Scientist: The target is an Importin N-terminal domain-containing protein from Gossypium: MSSSNEQRSYAEALFNVCKQSDPDALCLRLAALLQVCAQPDTRAMAAILLRRLLTRDDSFVWPRLNVSTHSSIKSVPLNQIQVETAQSLSKKLCDTVSELASSILPENGWPELFPFMFQCVSSDSPRLQEALELLIELGGRLLTWWVLCCRLRRQNHLRKEFFTWQLNL

The starting minibinder is: NEPVRQLVALQRRKTAQSLRAALAELRRLRRSGDISEEEYEELRRIAIERARSFTRQFRESAREYMAAN

In silico complex, binder last:
């Protein structure tokens, strides 16, 4: 039996149970999995689930979180981008960072973000420069994602929800 | 100062590339009949506005960082 499959299933079940009742605990648990879980697949799932919570839609929990949780959600993904060597996980972390920035920057500060970006642009590390380029490209993700949704003609509800979401930004 | 200019230049380049790709795909979808002319014009307007909005948010955040430091 694979422990990584059981951890992924557990993380998804925890997501579904805790999201409504205790979003602070859910966010902090996902952040902890990103930092300490030895299984790369579980860290990747934690990044994906965290991104889903931080999307400005029906699942957006940000206004209900306390200040210390906000601080963790702002700092942990940036720290993990610096240490994750697997390109696929680094990309998922960049997805999460870009989603949060898109959701909060008009109304909230993220004081760690631009020092991180300045560090990346100045860095000799090709991996950090690639992460920065991806972050900026994903920051324009609305240009890419809704074009891709338009390609999926049989998913007209996705196009309508994507359109409505863009208008609310 | 130089890292700020590098970051702004990178953001402008990547955003322009993304917008160009999105507009090319919208033209292709209109040509193939996957979207109507009305859908094309609305999606084009949204894509341009989103690129402008991202650029504004990026510059405002950079200014706030510079002012704090």
């Amino acid at each position: 039996m694979s422990s990584s499959n059981e951890q992924r299933s557990y993380a998804e079940a925890l997501f579904n149970v805790c999201k409504q009742s205790d979003p602070d605990a859910l966010c902090l648990r996902l952040a902890a999995l990103l930092q300490v879980c030895a299984q790369p697949d579980t860290r990747a799932m934690a990044a994906i689930l965290l991104r889903r919570l931080l999307t400005r839609d029906d699942s957006f929990v940000w206004p209900r979180l306390n200040v210390s949780t906000h601080s963790s959600i702002k700092s942990v993904p940036l720290n993990q981008i610096q240490v994750e060597t697997a390109q696929s996980l680094s990309k998922k972390l960049c997805d999460t960072v870009s989603e949060l920035a898109s959701s909060i920057l008009p109304e909230n500060g993220w004081p760690e973000l631009f020092p991180f970006m300045f560090q990346c642009v100045s860095s000799d590390s090709p991996r950090l420069q690639e992460a920065l380029e991806l972050l900026i490209e994903l920051g324009g993700r609305l240009l890419t994602w809704w074009v891709l949704c338009c390609r999926l003609r049989r998913q007209n509800h996705l196009r309508k929800e994507f359109f409505t979401w863009q208008l609310n930004l | 100062n130089e890292p700020v200019r590098q970051l702004v230049a990178l953001q402008r380049r990547k955003t322009a590339q993304s917008l160009r790709a999105a507009l090319a795909e919208l033209r292709r979808l209109r040509r193939s009949g996957d979207i109507s002319e009305e859908e094309y014009e609305e999606l084009r307007r949204i894509a341009i506005e989103r690129a402008r909005s991202f650029t504004r948010q990026f510059r405002e955040s950079a200014r706030e960082y510079m002012a704090a430091n």

Colleague: All structures and outcomes here are computed predictions, and real binding may differ.

Scientist: What comes of replacing L with F at binder position 43 and Y with W at position 65?

Colleague: This candidate is expected to be a much stronger binder and becomes the parent. The start has no reliable pose. Now W65, in the binder's second helix, lies against target P115 and F118, which plausibly suit its broad ring. F43 makes no lasting contact, but neither replacement is tested alone.

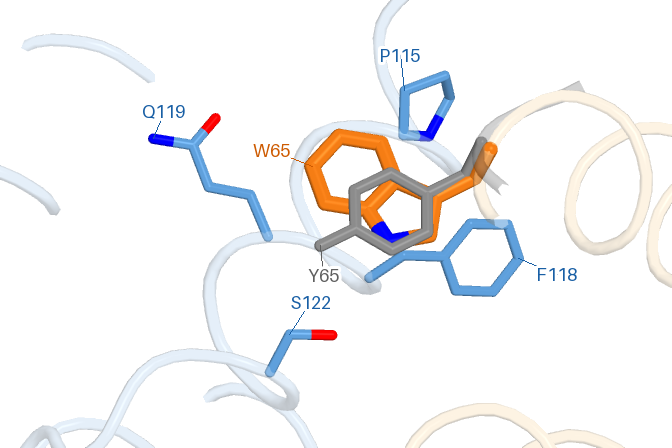
Y to W at position 65 near target P115 and F118, with the old binder overlaid on the new pose, the old side chain gray, the new orange and the target blue. These views use one predicted model apiece and draw its polar contacts as dashes; the text goes by what most predictions agree on, which may be fewer bonds.

Scientist: What about S to N at position 18 and R to Y at position 28, in the first helix?

Colleague: It scores far below the parent, with no dependable pose. Binder S18 grazes target G140 and L143, while R28 has no steady partner. Asparagine may fit poorly there, though tyrosine could also be responsible.

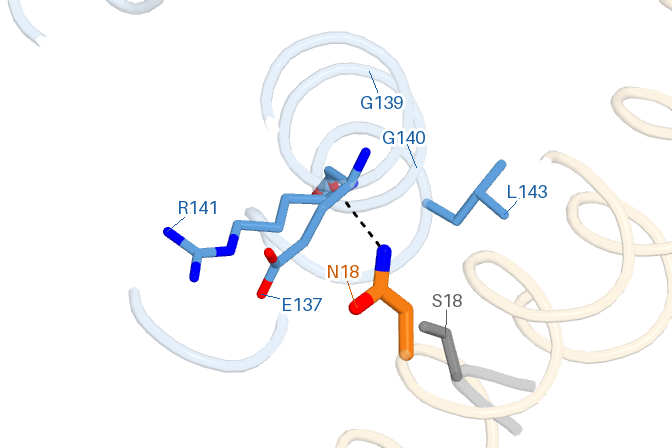
S to N at position 18, near target G140 and L143.

Scientist: And V to H at position 4 with L to M at position 29?

Colleague: That is a much poorer predicted binder, and its placement is uncertain. Binder V4 rests on target F118, whereas L29 has no stable contact. Polar histidine may disrupt that nonpolar pairing.

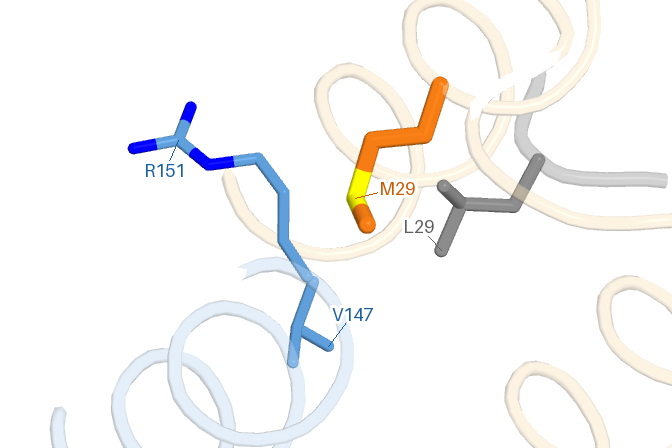
L to M at position 29, near target V147 and R151.

Scientist: Suppose we take A to P at position 22 and W to Y at position 65.

Colleague: Predicted binding diminishes sharply, and no clear pose remains. Tyrosine offers target P115 and F118 less ring surface than tryptophan. Binder A22 only brushes target L143, but proline could distort the first helix.

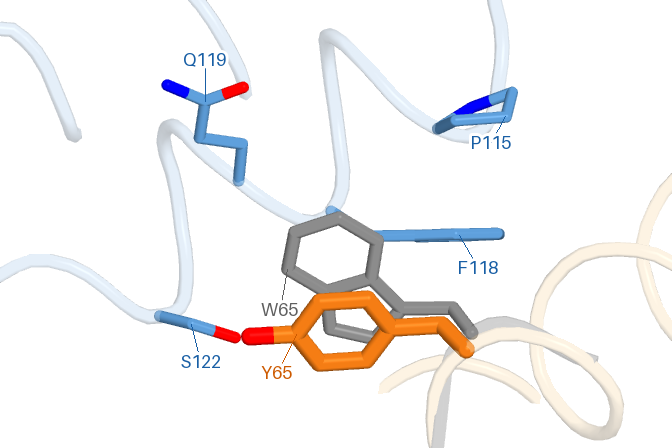
W to Y at position 65, overlaid on the parent's pose near target P115 and F118.

Scientist: How do S to Q at position 18 and F to K at position 58 fare?

Colleague: The candidate badly underperforms in silico, without a settled pose. Binder F58 sits against target F114, where charged lysine is probably unwelcome. Glutamine also adds bulk where serine skims target G140 and L143.

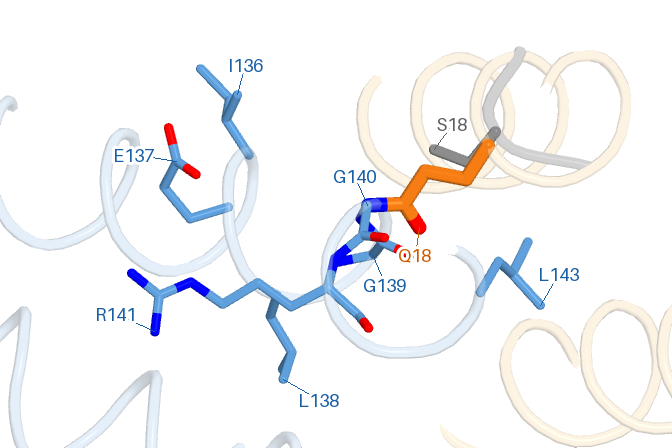
S to Q at position 18, overlaid on the parent's pose near target G140 and L143.

Scientist: What happens with L to Q at position 7 and R to Q at position 28?

Colleague: We expect a weaker binder. Binder L7 touches target F118, V121 and L132, but glutamine keeps only V121, suggesting this patch prefers a hydrophobic partner. Position 28 stays unengaged. The pose shifts, bringing binder L29 onto target C150 and binder F43 onto target W146 and F163, apparently without compensating.

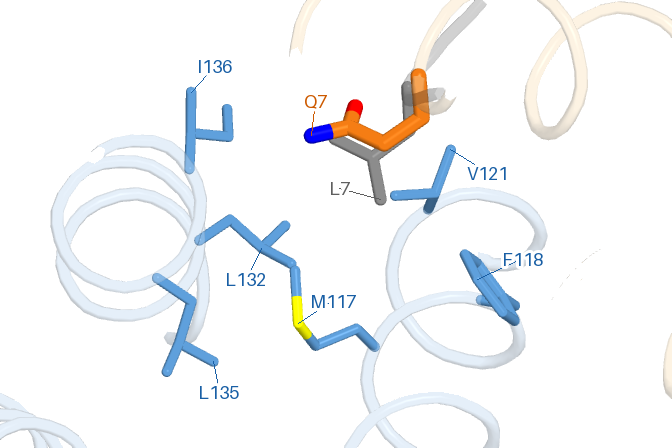
L to Q at position 7, near target F118, V121 and L132.

Scientist: Consider K to A at position 14 with F to Q at position 54.

Colleague: This scores far below the parent and has no trustworthy pose. Binder K14 leans on target I136, and binder F54 on target G139. Alanine shortens the reach, and glutamine removes a flat ring that likely fits well over glycine. Either loss could matter.

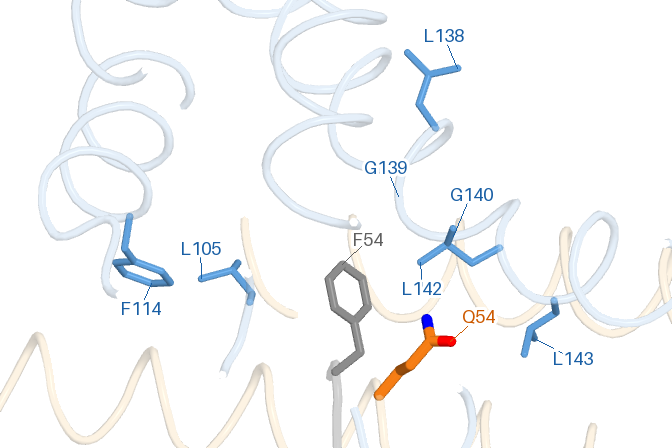
F to Q at position 54, near target F114 and G139.

Scientist: And R to Y at position 28 alongside S to F at position 61?

Colleague: It is a far poorer predicted binder. Binder S61 touches target F114, and phenylalanine extends that to P115 and F118. Position 28 still has no steady partner. The contacts don't explain the drop.

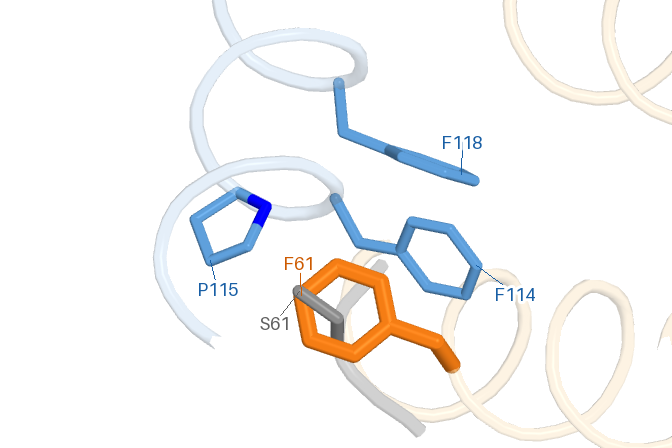
S to F at position 61, near target F114, P115 and F118.

Scientist: What of S to A at position 18 and E to L at position 42?

Colleague: The pair is predicted to diminish binding greatly, leaving the pose unresolved. Binder S18 just reaches target G140 and L143, and binder E42 holds no contact, so the cause is unclear. Alanine is small, so crowding at 18 cannot be a general explanation.

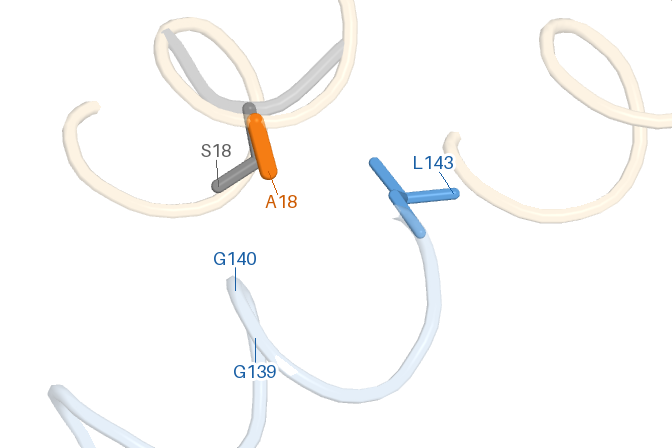
S to A at position 18, overlaid on the parent's pose near target G140 and L143.

Scientist: How about L to Q at position 7, now with Q to F at position 57?

Colleague: This one falls far below the parent in silico, with no convincing pose. Leucine's fit against target F118, V121 and L132 is again sacrificed. Binder Q57 has no regular target contact, but the steeper drop suggests the accompanying replacement matters too.

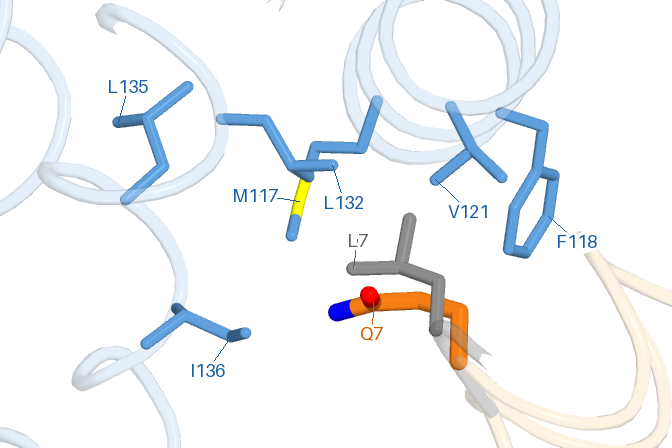
L to Q at position 7, near target F118, V121 and L132.

Scientist: What do L to M at position 29 and D to E at position 34 do?

Colleague: They are predicted to boost binding greatly, and this candidate becomes the parent. Neither old residue has a steady contact. Flexible M29 now lies against target C150 and R151, while E34, in the binder's loop, makes a backbone hydrogen bond with target R153. Binder L7 also gains target I136, and binder K14 forms a salt bridge with target E137. M29 also appears in the weaker candidate with H4, so its value may depend on context.

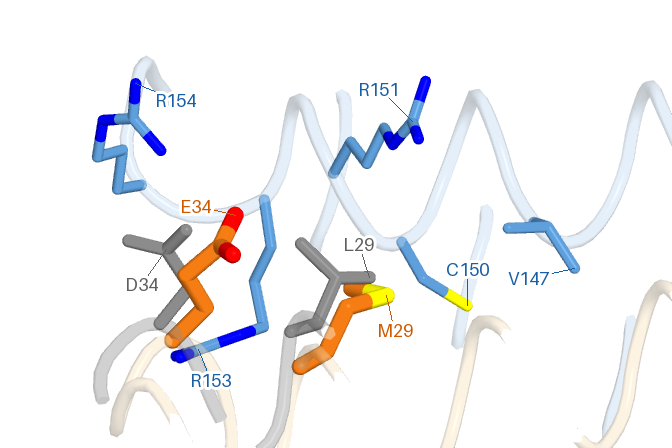
L to M at position 29 and D to E at position 34, near target C150, R151 and R153.

Scientist: From there, what about E to L at position 34 and E to D at position 39?

Colleague: The candidate is expected to be a much weaker binder, with no reliable pose. Both binder glutamates engage target R153, E39 through a salt bridge. Leucine removes a negative charge near that arginine, and aspartate may be too short to reach it.

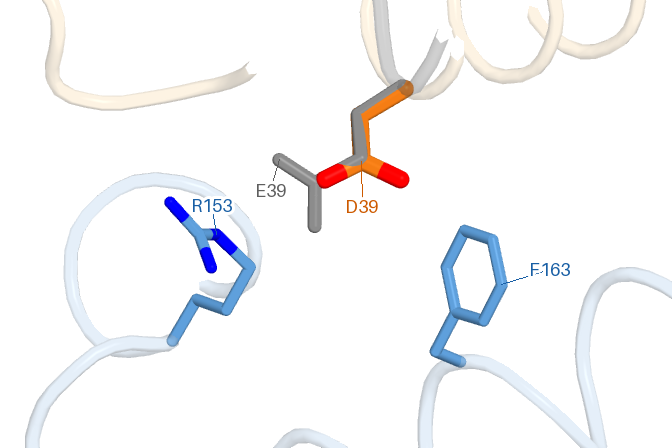
E to D at position 39, overlaid on the parent's pose near target R153 and F163.

Scientist: And M to F at position 29 with F to L at position 58?

Colleague: It underperforms the parent in silico. Binder F29 keeps target R151 but trades C150 for V147, and binder E25 loses its salt bridge to R151. Binder L58 keeps target F114 and F118 but loses M117. New contacts from binder L7, V8 and Q11 apparently don't make up for this.

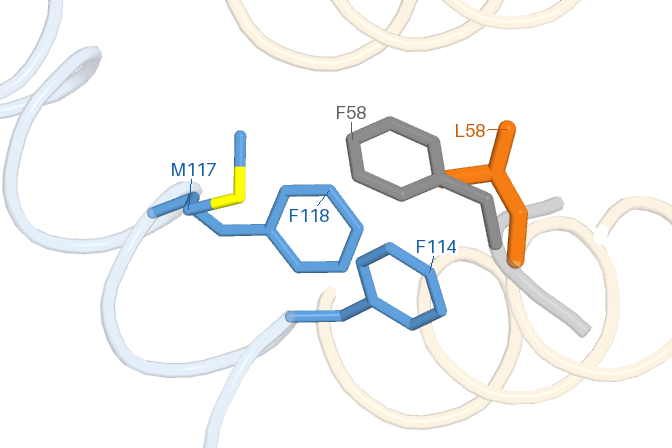
F to L at position 58, near target F114, M117 and F118.

Scientist: What if F to L at position 58 comes with L to Q at position 10?

Colleague: That is also a poorer predicted binder. Binder position 10 touches target I136 before and after, while L58 again misses target M117, and the same gains appear elsewhere. The repeated loss suggests phenylalanine fills this patch better.

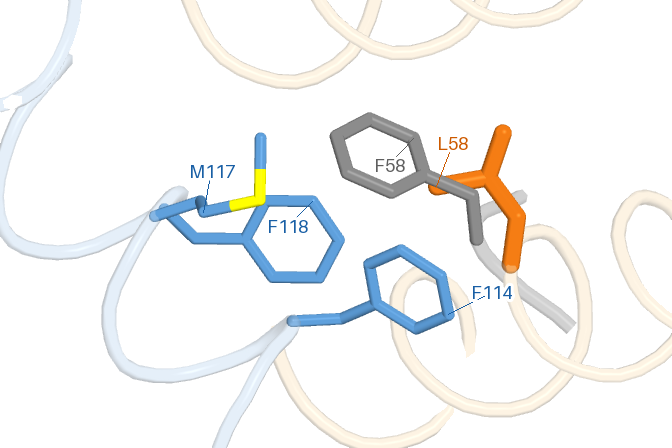
F to L at position 58, near target F114, M117 and F118.

Scientist: Take E to D at position 34 and F to L at position 43.

Colleague: Predicted binding diminishes steeply, and the pose becomes uncertain. In this parent, binder F43 nestles against target W146, C150 and F163, an aromatic cluster that leucine may fill less well. The reversal at 34 may also disturb the hydrogen bond with target R153.

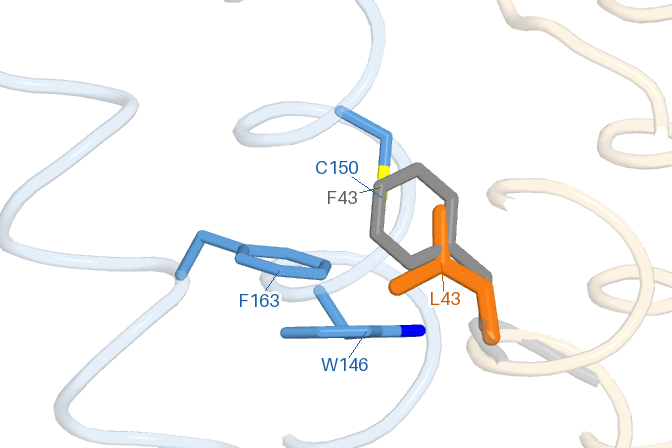
F to L at position 43, overlaid on the parent's pose near target W146, C150 and F163.

Scientist: How do A to L at position 51 and W to L at position 65 compare?

Colleague: They score far below the parent, with no clear placement. Binder A51 lightly touches target L143, where leucine might crowd. Like tyrosine, leucine at 65 may cover target P115 and F118 less well than tryptophan.

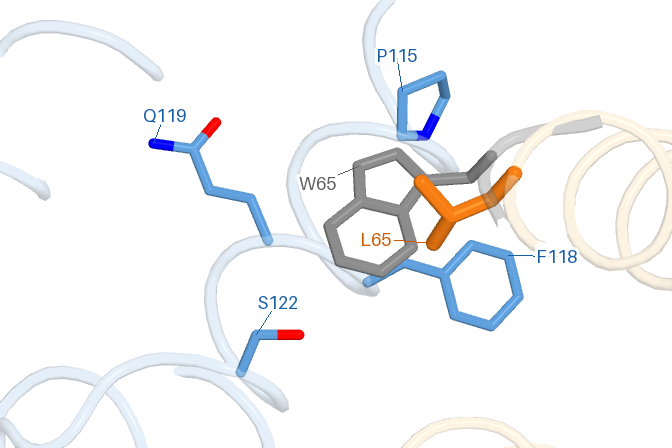
W to L at position 65, near target P115 and F118.

Scientist: And A to G at position 22 with F to G at position 58?

Colleague: We expect a weaker binder, though a pose survives. Binder G22 loses alanine's light touch on target L143 and V147, and binder G58 only grazes target F114 and F118, losing M117. Binder L7, V8 and Q11 gain contacts, but K14 loses target E137 and L19 loses target L143. Glycine may both leave gaps and loosen the helices.

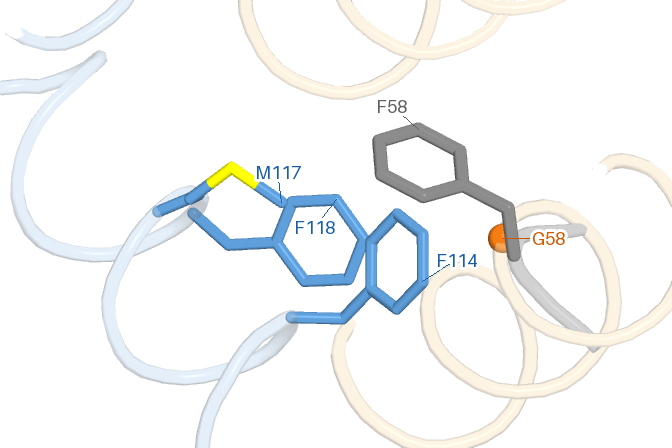
F to G at position 58, near target F114, M117 and F118.

Scientist: Which design is best overall?

Colleague: The one carrying M29, E34, F43 and W65, a far better predicted binder than the start, with a confidently modelled interface: NEPVRQLVALQRRKTAQSLRAALAELRRMRRSGEISEEEYEEFRRIAIERARSFTRQFRESAREWMAAN

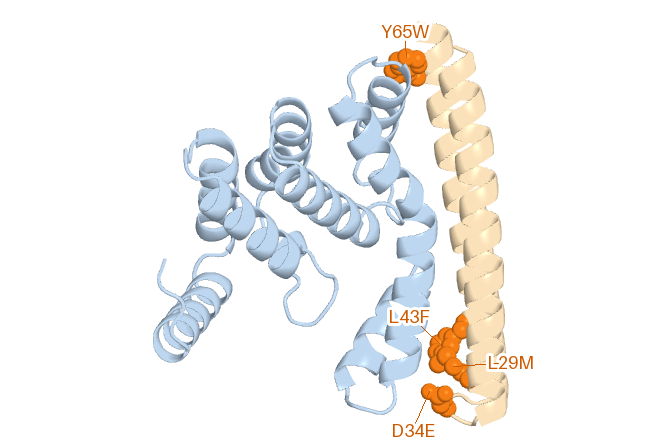
The final complex, with the target pale blue, the binder pale orange and side chains differing from the start as orange spheres.

Scientist: What does this target want from a binder?

Colleague: The predictions favor broad hydrophobic coverage with charged partners alongside, though paired replacements leave individual roles uncertain. Binder V4, L7, F54, F58 and W65 cover the patch around target F114, P115, F118, V121 and G139, with aromatic rings preferred at the last three binder positions. Binder F43 and M29 fit the region around target W146, C150 and F163. Binder K14 pairs with target E137, binder E25 with target R151, and binder E34 and E39 with target R153.

The predictions argue against polar side chains at binder positions 4, 7, 54 and 58, shrinking the aromatics, and proline or glycine within the helices. They also favor leaving binder S18, A22, A51 and S61 small and unchanged, since extra contact alone does not ensure a better design.